# Fitting a minibinder to a YCII-related domain

How does a binder grip a surface made largely of very short side chains? This site on the YCII-related domain-containing protein from a Solirubrobacterales bacterium is rich in alanine, glycine and proline, with a phenylalanine, a leucine and several charged residues among them. A partner must bury the nonpolar groups while leaving charges and backbone polar atoms satisfied.

Target sequence: MTEPVVHHCLFYDYVEDVVDKRAPFRAGHLALARAWKENGRIVMAGALGSPPHGALFIFRVDDPAQVEEFVAADPYVAGEIVTEHRIVPWNVVI

Starting minibinder, 73 residues: GPASPEERAARRERYKKIITKKMLKPMYPIAVIMIKILAAKLKDGTATQEDIDLATEQVETYIDGVEAYKAAQ

A model of the two together, with the target as the first chain:
């Protein structure tokens, strides 16, 4: 392991009643996330809270512009399921 | 796998309460993009059953949304 791998956290905040409201967009959202996990750009992702109020996606990408690419393609954003997003560099220690 | 006719009918009933014209607007281009991606994967031999299932689900969800919207008018 000779090269550091740059990571970014993407945080979503969701609308109220997200479980019901996301339903029409969920297949497309999962397809996008799965494609990005398969090509190595997403390490892991999941909902925050029970019931969910947001999500966290861990990206392994050099340029945070790639994270914005994901956001722009996300059916949850197009369907206004996501109310806000934040991208934060993540310095992995362990 | 694809939803059964009974599951789709139940989905349409749930959607009558939540589907708006504003929601339907983005659902169409989303379904189109997923079909284009699936077609490309089929052409290059990389499509999986999960690719097929998710694209099918999004298309059927759009159709069920349109039907639920029309029924609620």
């Amino acid at each position: 392991m000779t090269e550091p791998v740059v990571h970014h956290c993407l945080f979503y905040d969701y609308v109220e009643d997200v479980v019901d409201k996301r339903a029409p967009f969920r297949a497309g959202h999962l397809a996008l996330a799965r494609a990005w996990k398969e090509n190595g750009r997403i390490v892991m992702a999941g909902a925050l809270g029970s019931p969910p109020h947001g999500a966290l996606f861990i990206f392994r990408v050099d340029d945070p512009a790639q994270v914005e690419e994901f956001v722009a393609a996300d059916p949850y954003v197009a369907g206004e399921i996501v109310t806000e997003h934040r991208i934060v560099p993540w310095n992995v220690v362990i | 796998g694809p939803a059964s006719p009974e599951e789709r009918a139940a989905r349409r009933e749930r959607y009558k309460k939540i589907i708006t014209k504003k929601m339907l607007k983005p659902m169409y281009p989303i379904a189109v993009i997923m079909i284009k991606i699936l077609a490309a994967k089929l052409k290059d031999g990389t499509a999986t059953q999960e690719d097929i299932d998710l694209a099918t689900e999004q298309v059927e969800t759009y159709i069920d949304g349109v039907e639920a919207y029309k029924a609620a008018q």

Every structure here is predicted, and every binding outcome is inferred from those models rather than measured. Each mutant is made from, and compared with, the template, meaning the best design so far.

## 1. Y15W/P26N

The predicted interaction made by Y15W/P26N loses much of its strength against the starting template. In binder helix 1, Trp15 keeps the tyrosine's contact with target Pro24 and adds Ala23. In helix 2, Pro26 lies against target Phe25 and Ala78, whereas Asn26 leaves Phe25, staying on Ala78 and hydrogen-bonding to its backbone. Giving up nonpolar contact for a polar bond may be costly, but the bulkier tryptophan could also be responsible.

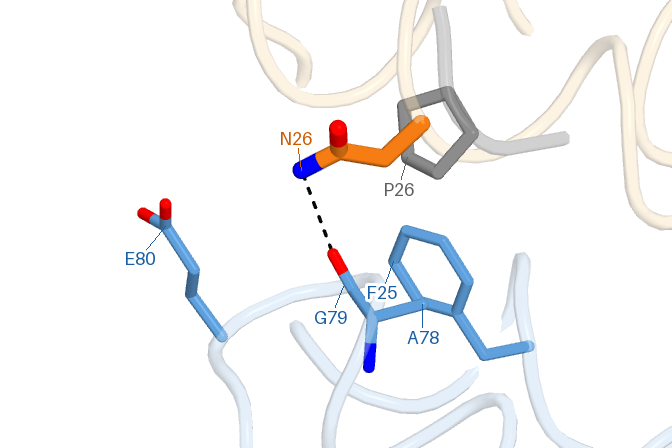
P26N beside target Phe25, Ala78, Gly79 and Glu80, with the old side chain gray, the new one orange and target residues blue. These views use one predicted model apiece and draw its polar contacts as dashes; the description keeps to bonds found in a majority of the models.

## 2. L54I/Q58W

Set against the template, L54I/Q58W is found to be far inferior in predicted binding. In the template's helix 3, Leu54 covers target Ala27, Leu30 and Ala31, while Gln58 hydrogen-bonds to the target backbone at Pro24 and Gly28. The mutant cannot be placed reliably, so its contacts are unknown. Such closely fitted helices may lack room for an indole ring or a differently branched chain.

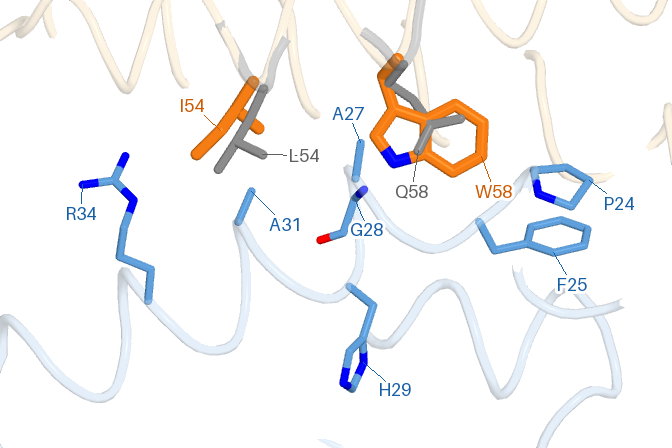
Q58W and L54I overlaid on the template's pose, near target Pro24, Ala27, Gly28 and Ala31.

## 3. E50K/E57R

Within the binder, E50K/E57R sharply decreases predicted affinity. Both mutations reverse charges on helix 3, where Glu50 forms a salt bridge with target Arg34 and Glu57 rests on target Ala27. No dependable complex emerges. Repulsion between the new lysine and that arginine is plausible, although neither mutation is tested alone.

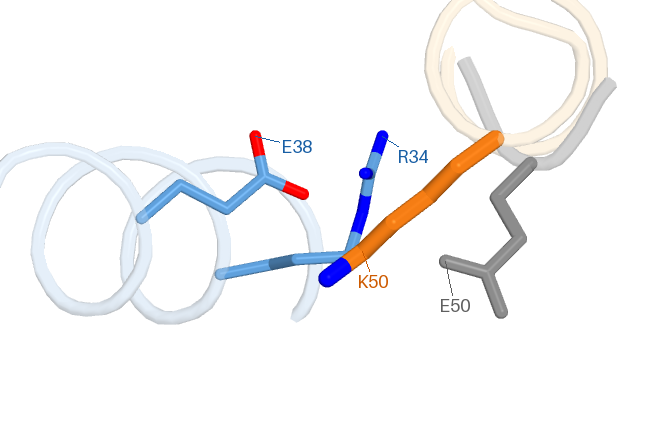
E50K superimposed on the template's pose, with target Arg34 and Glu38.

## 4. D51E/Q58H

The D51E/Q58H mutant is expected to lose affinity for the target. Binder Asp51 has no stable partner in the template, and the longer Glu51 brings its negative charge near target Glu38. Further along helix 3, His58 only grazes target Pro24, Ala27 and Gly28, without the glutamine's backbone hydrogen bonding. Both repulsion and a poorer fit may contribute.

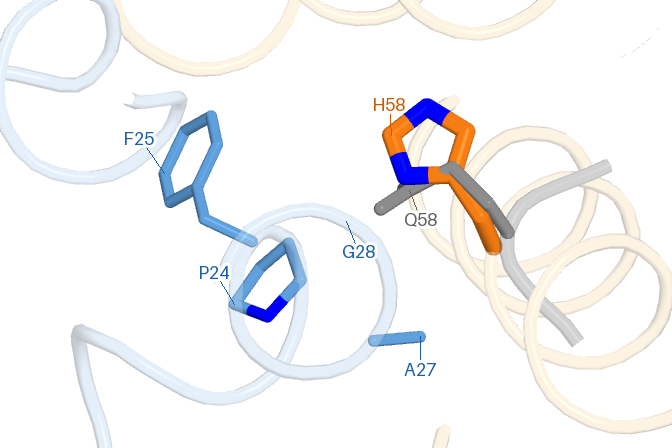
Q58H opposite target Pro24, Phe25, Ala27 and Gly28.

## 5. D51E/L54F

Once D51E/L54F is introduced, the binder is predicted to bind far more loosely. Its position on the target is too uncertain to assign contacts. A rigid phenyl ring may not fit where binder Leu54 meets target Ala27, Leu30 and Ala31, and binder Glu51 may again approach a like charge.

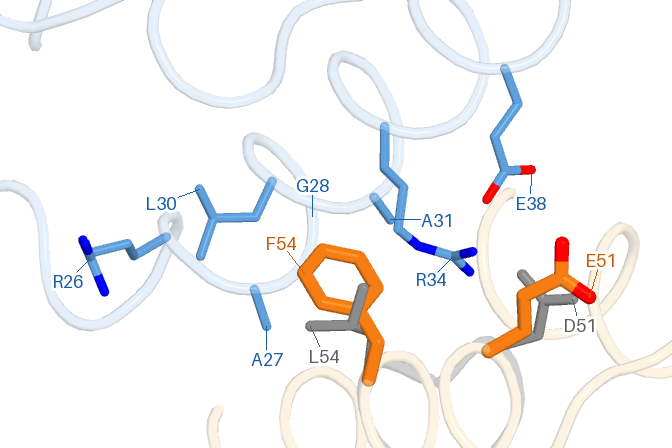
L54F and D51E laid over the template's pose, near target Ala27, Leu30, Ala31, Arg34 and Glu38.

## 6. M23K/Q58M

The modelled interaction made by M23K/Q58M roughly keeps the strength of the template. In binder helix 2, Lys23 retains the methionine's contact with target Phe25 and adds Gly79. Binder Met58 exchanges backbone hydrogen bonding for packing against target Gly28 and Ala31. The binder shifts, and its Lys22 loses a salt bridge to target Glu80. New packing by flexible chains may offset these losses. The starting design remains the template.

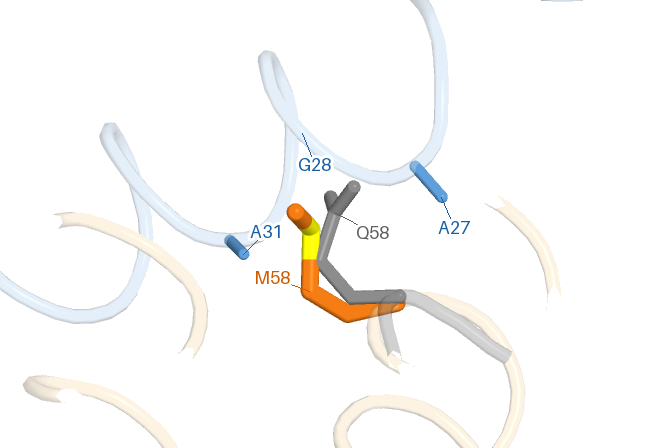
Q58M with target Ala27, Gly28 and Ala31, the old binder overlaid on the new pose.

## 7. M27I/T61I

Compared with the template, M27I/T61I proves far inferior in computed binding. Binder Met27 in helix 2 and Thr61 in helix 3 converge on target Pro24, and the methionine also reaches Phe25. The mutant yields no trustworthy binding arrangement. Isoleucine lacks methionine's reach and is bulkier than threonine, so either mutation could spoil the fit around the proline.

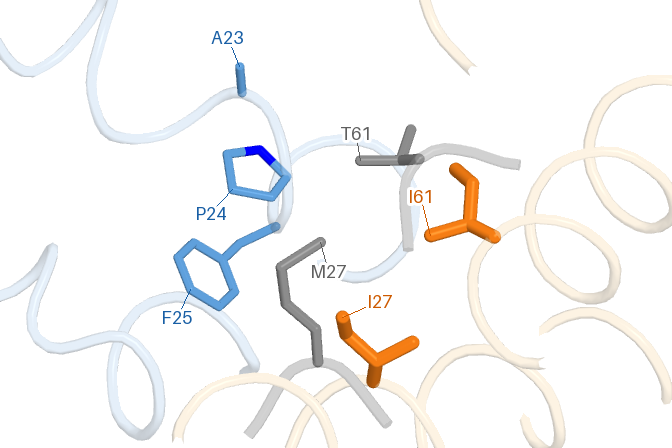
M27I and T61I around target Ala23, Pro24 and Phe25.

## 8. I30K/E50R

The I30K/E50R change greatly decreases the binder's predicted affinity. In the template, Ile30 of helix 2 sits against target Phe25 and Pro75, and Glu50 pairs with target Arg34. The mutant's placement is unresolved, but chemistry suggests two penalties: a charge on a nonpolar patch, and one arginine facing another.

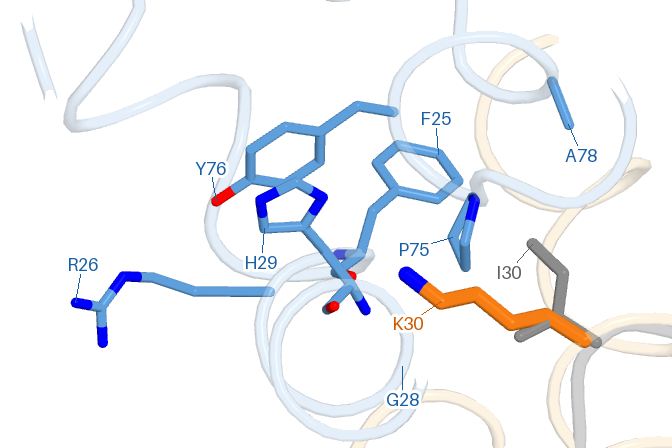
I30K placed in the template's pose, near target Phe25, His29, Pro75 and Tyr76.

## 9. I19M/I33K

The I19M/I33K mutant is predicted to gain affinity. Binder Met19, in the loop before helix 2, touches target Pro24 as the isoleucine does, and position 33 in that helix has no lasting target contact with either side chain. The contacts therefore do not explain the gain. Both mutations enter the template.

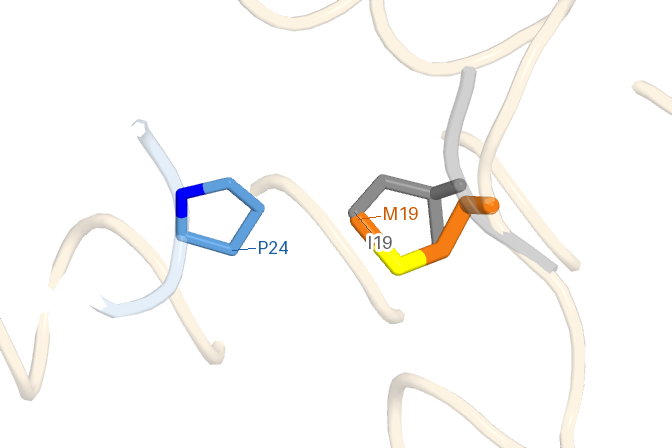
I19M next to target Pro24.

## 10. S4T/I18F

With S4T/I18F in place, the binder is modelled as binding more tightly. Its loop residue Ile18 only brushes target Asp20, whereas Phe18 spreads across Asp20, Lys21 and Pro24. Binder position 4, also in a loop, has no steady partner before or after. The ring's broader coverage is a plausible explanation, though it is not isolated. This mutant becomes the template.

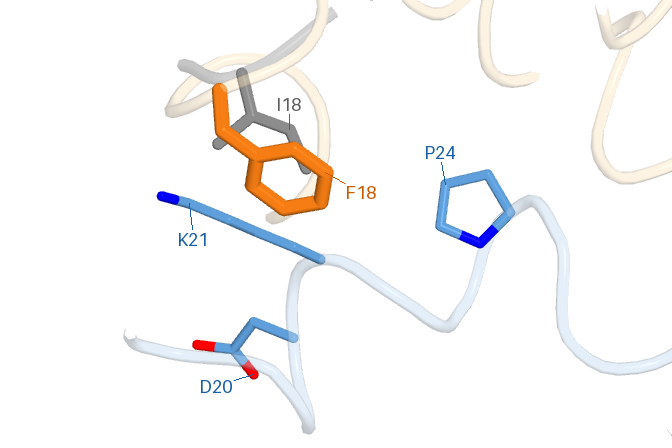
I18F alongside target Asp20, Lys21 and Pro24.

## 11. F18E/P26T

The predicted interaction made by F18E/P26T loses a great deal of strength against the template. Binder Glu18 gives up the ring's contacts, perhaps repelled by target Asp20. Binder Met19 and Met23 also disengage from target Pro24 and Phe25, respectively. Binder Thr26 still meets target Phe25 and Ala78, which points toward the glutamate without clearing the threonine.

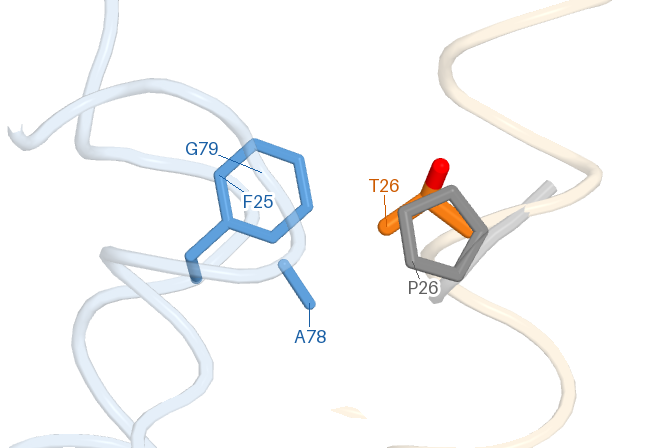
P26T facing target Phe25, Ala78 and Gly79.

## 12. P26I/P29K

When P26I/P29K is set against the template, its predicted binding is superior. Binder Ile26 keeps the proline's partners, target Phe25 and Ala78, while position 29 makes no persistent contact either way. Elsewhere, binder Tyr15 gains target Ala23 and binder Gln58 gains Ala27, although binder Ile30 leaves Phe25. Replacing prolines restores backbone amide hydrogens, so a more regular helix 2 may contribute. The template takes on both mutations.

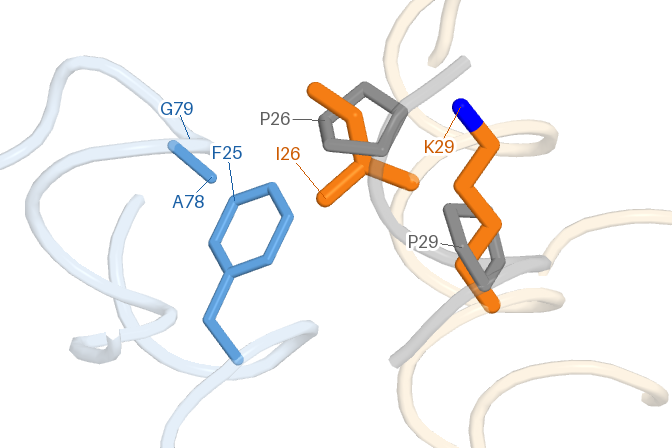
P26I and P29K with target Phe25, Ala78 and Gly79.

## 13. I26L/I30V

Within the binder, I26L/I30V strongly decreases computed affinity. Binder Leu26 moves from target Phe25 and Ala78 to Gly79 and Glu80, while binder Val30 takes over the vacated patch and keeps target Pro75. The binder repositions, separating its Met19 from target Pro24 and its Lys22 from Glu80, which pairs with binder Lys29 instead. Small changes in branching and size apparently suffice to alter how helix 2 sits.

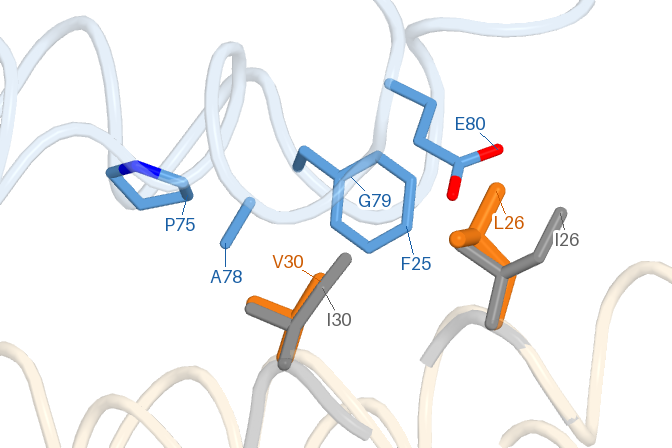
I30V and I26L near target Phe25, Pro75, Ala78, Gly79 and Glu80, with the old binder fitted to the new pose.

## 14. K22D/E57T

The K22D/E57T mutant is expected to keep about the affinity of the template. Binder Asp22 loses the salt bridge to target Glu80, while binder Thr57 keeps target Ala27 and adds Ala31. As the binder shifts, some helix 2 packing goes and its Lys17 pairs with target Asp20. The original salt bridge thus seems replaceable. The template is unchanged.

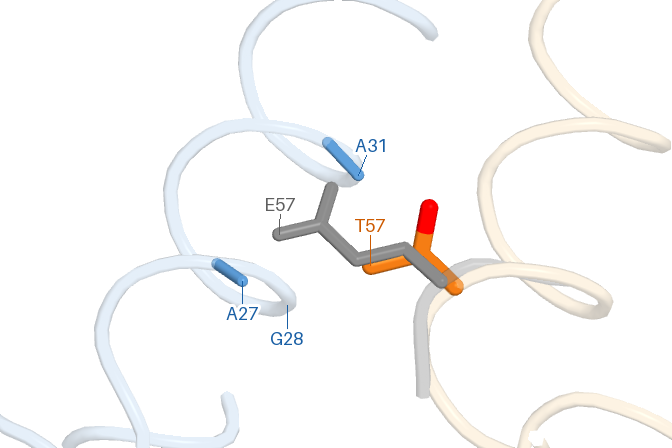
E57T by target Ala27, Gly28 and Ala31, with the old binder superimposed on the new pose.

## 15. I26E/M34Q

Once it carries I26E/M34Q, the binder is predicted to bind more loosely. Its Glu26 holds target Ala78 but loses Phe25, and Gln34, later in helix 2, abandons the methionine's contacts with target Ala27 and Gly28. Binder Met19 also slips off target Pro24. Polar side chains probably suit these nonpolar surfaces poorly, since burial strips away their water.

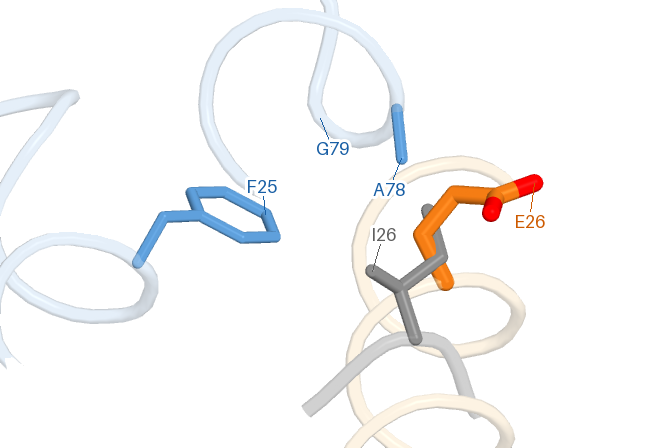
I26E near target Phe25, Ala78 and Gly79.

## 16. M19R/M23Y

The computed interaction made by M19R/M23Y falls far below the template's in strength. Binder Arg19 loses the methionine's contact with target Pro24. Binder Tyr23 stays on target Phe25 and hydrogen-bonds to Glu80, but binder Met27 no longer reaches Phe25. The added hydrogen bonding seems unable to repay the lost nonpolar packing.

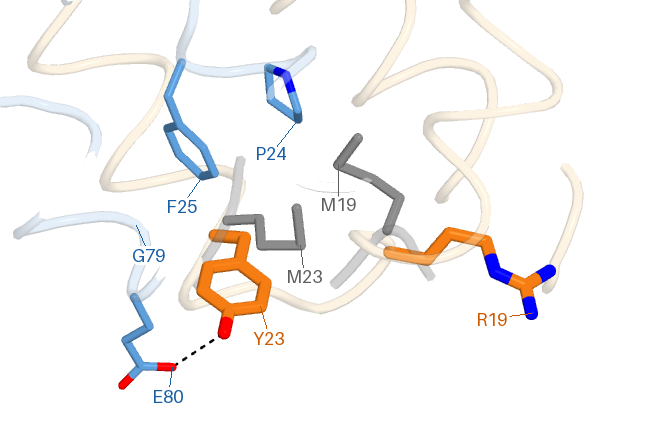
M23Y and M19R with target Pro24, Phe25, Gly79 and Glu80.

## 17. Y15F/L54I

Weighed against the template, Y15F/L54I is far inferior in predicted binding. Binder Phe15 preserves the contacts with target Ala23 and Pro24, but binder Ile54 keeps only target Ala31, losing Ala27 and Leu30. Binder Met19 and Met34 also come away from the target. Together with mutant 2, this suggests that branching next to the backbone fits poorly at position 54, though L54I is never tested alone.

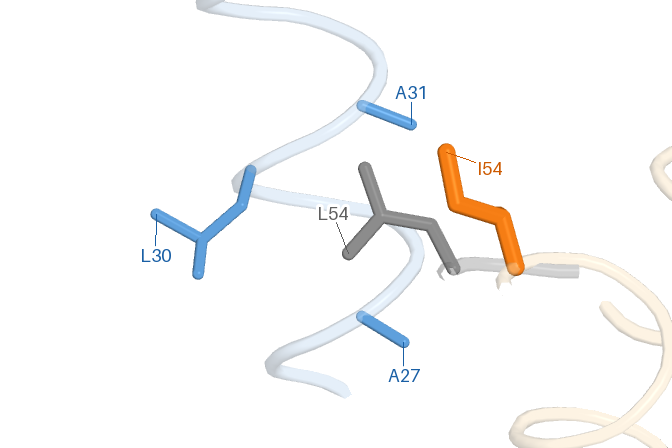
L54I opposite target Ala27, Leu30 and Ala31.

## What the target wants from a binder

The best design is mutant 12, which carries S4T/I18F/I19M/P26I/P29K/I33K and is predicted to bind far better than the start, with a confidently modelled interface.

Final sequence: GPATPEERAARRERYKKFMTKKMLKIMYKIAVKMIKILAAKLKDGTATQEDIDLATEQVETYIDGVEAYKAAQ

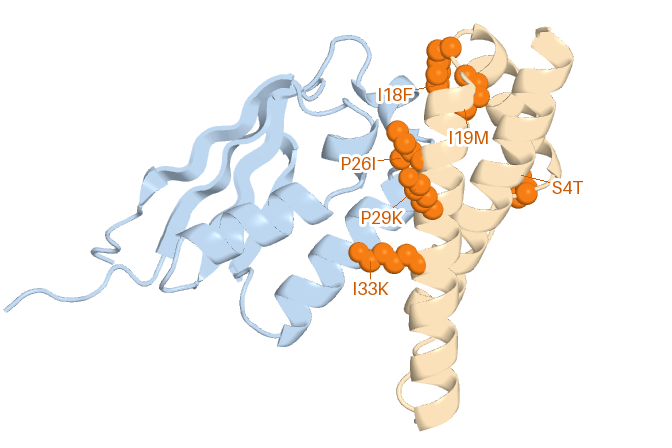
The final complex, with the target pale blue, the binder pale orange and side chains that differ from the start as orange spheres.

The predictions favor a close nonpolar fit around target Pro24 and Phe25. The binder supplies aromatic rings at 15 and 18, flexible methionines at 19, 23 and 27, and a small threonine at 61. Every weaker-scoring mutant made after Met19 arrives loses that position's contact with the target proline. Binder Ile26 and Ile30 extend the surface to target Ala78 and Pro75, while binder Met34 and Leu54 cover the target helix from Ala27 to Ala31.

Near target Arg34, the models favor acidic side chains: in the final design, binder Glu50 and Asp51 form salt bridges to it, and binder Thr48 adds a hydrogen bond. Binder position 58 appears to suit a slender glutamine or methionine, and the Lys22 salt bridge looks dispensable when other contacts compensate.

Because mutations come in pairs, individual preferences remain inferences. The predictions argue against positive charge at binder position 50, rings at 54 or 58, and charged or polar replacements at 18, 19, 26, 30 and 34. Even exchanges between leucine and isoleucine accompany large predicted losses, so this surface seems to select for shape as well as hydrophobicity.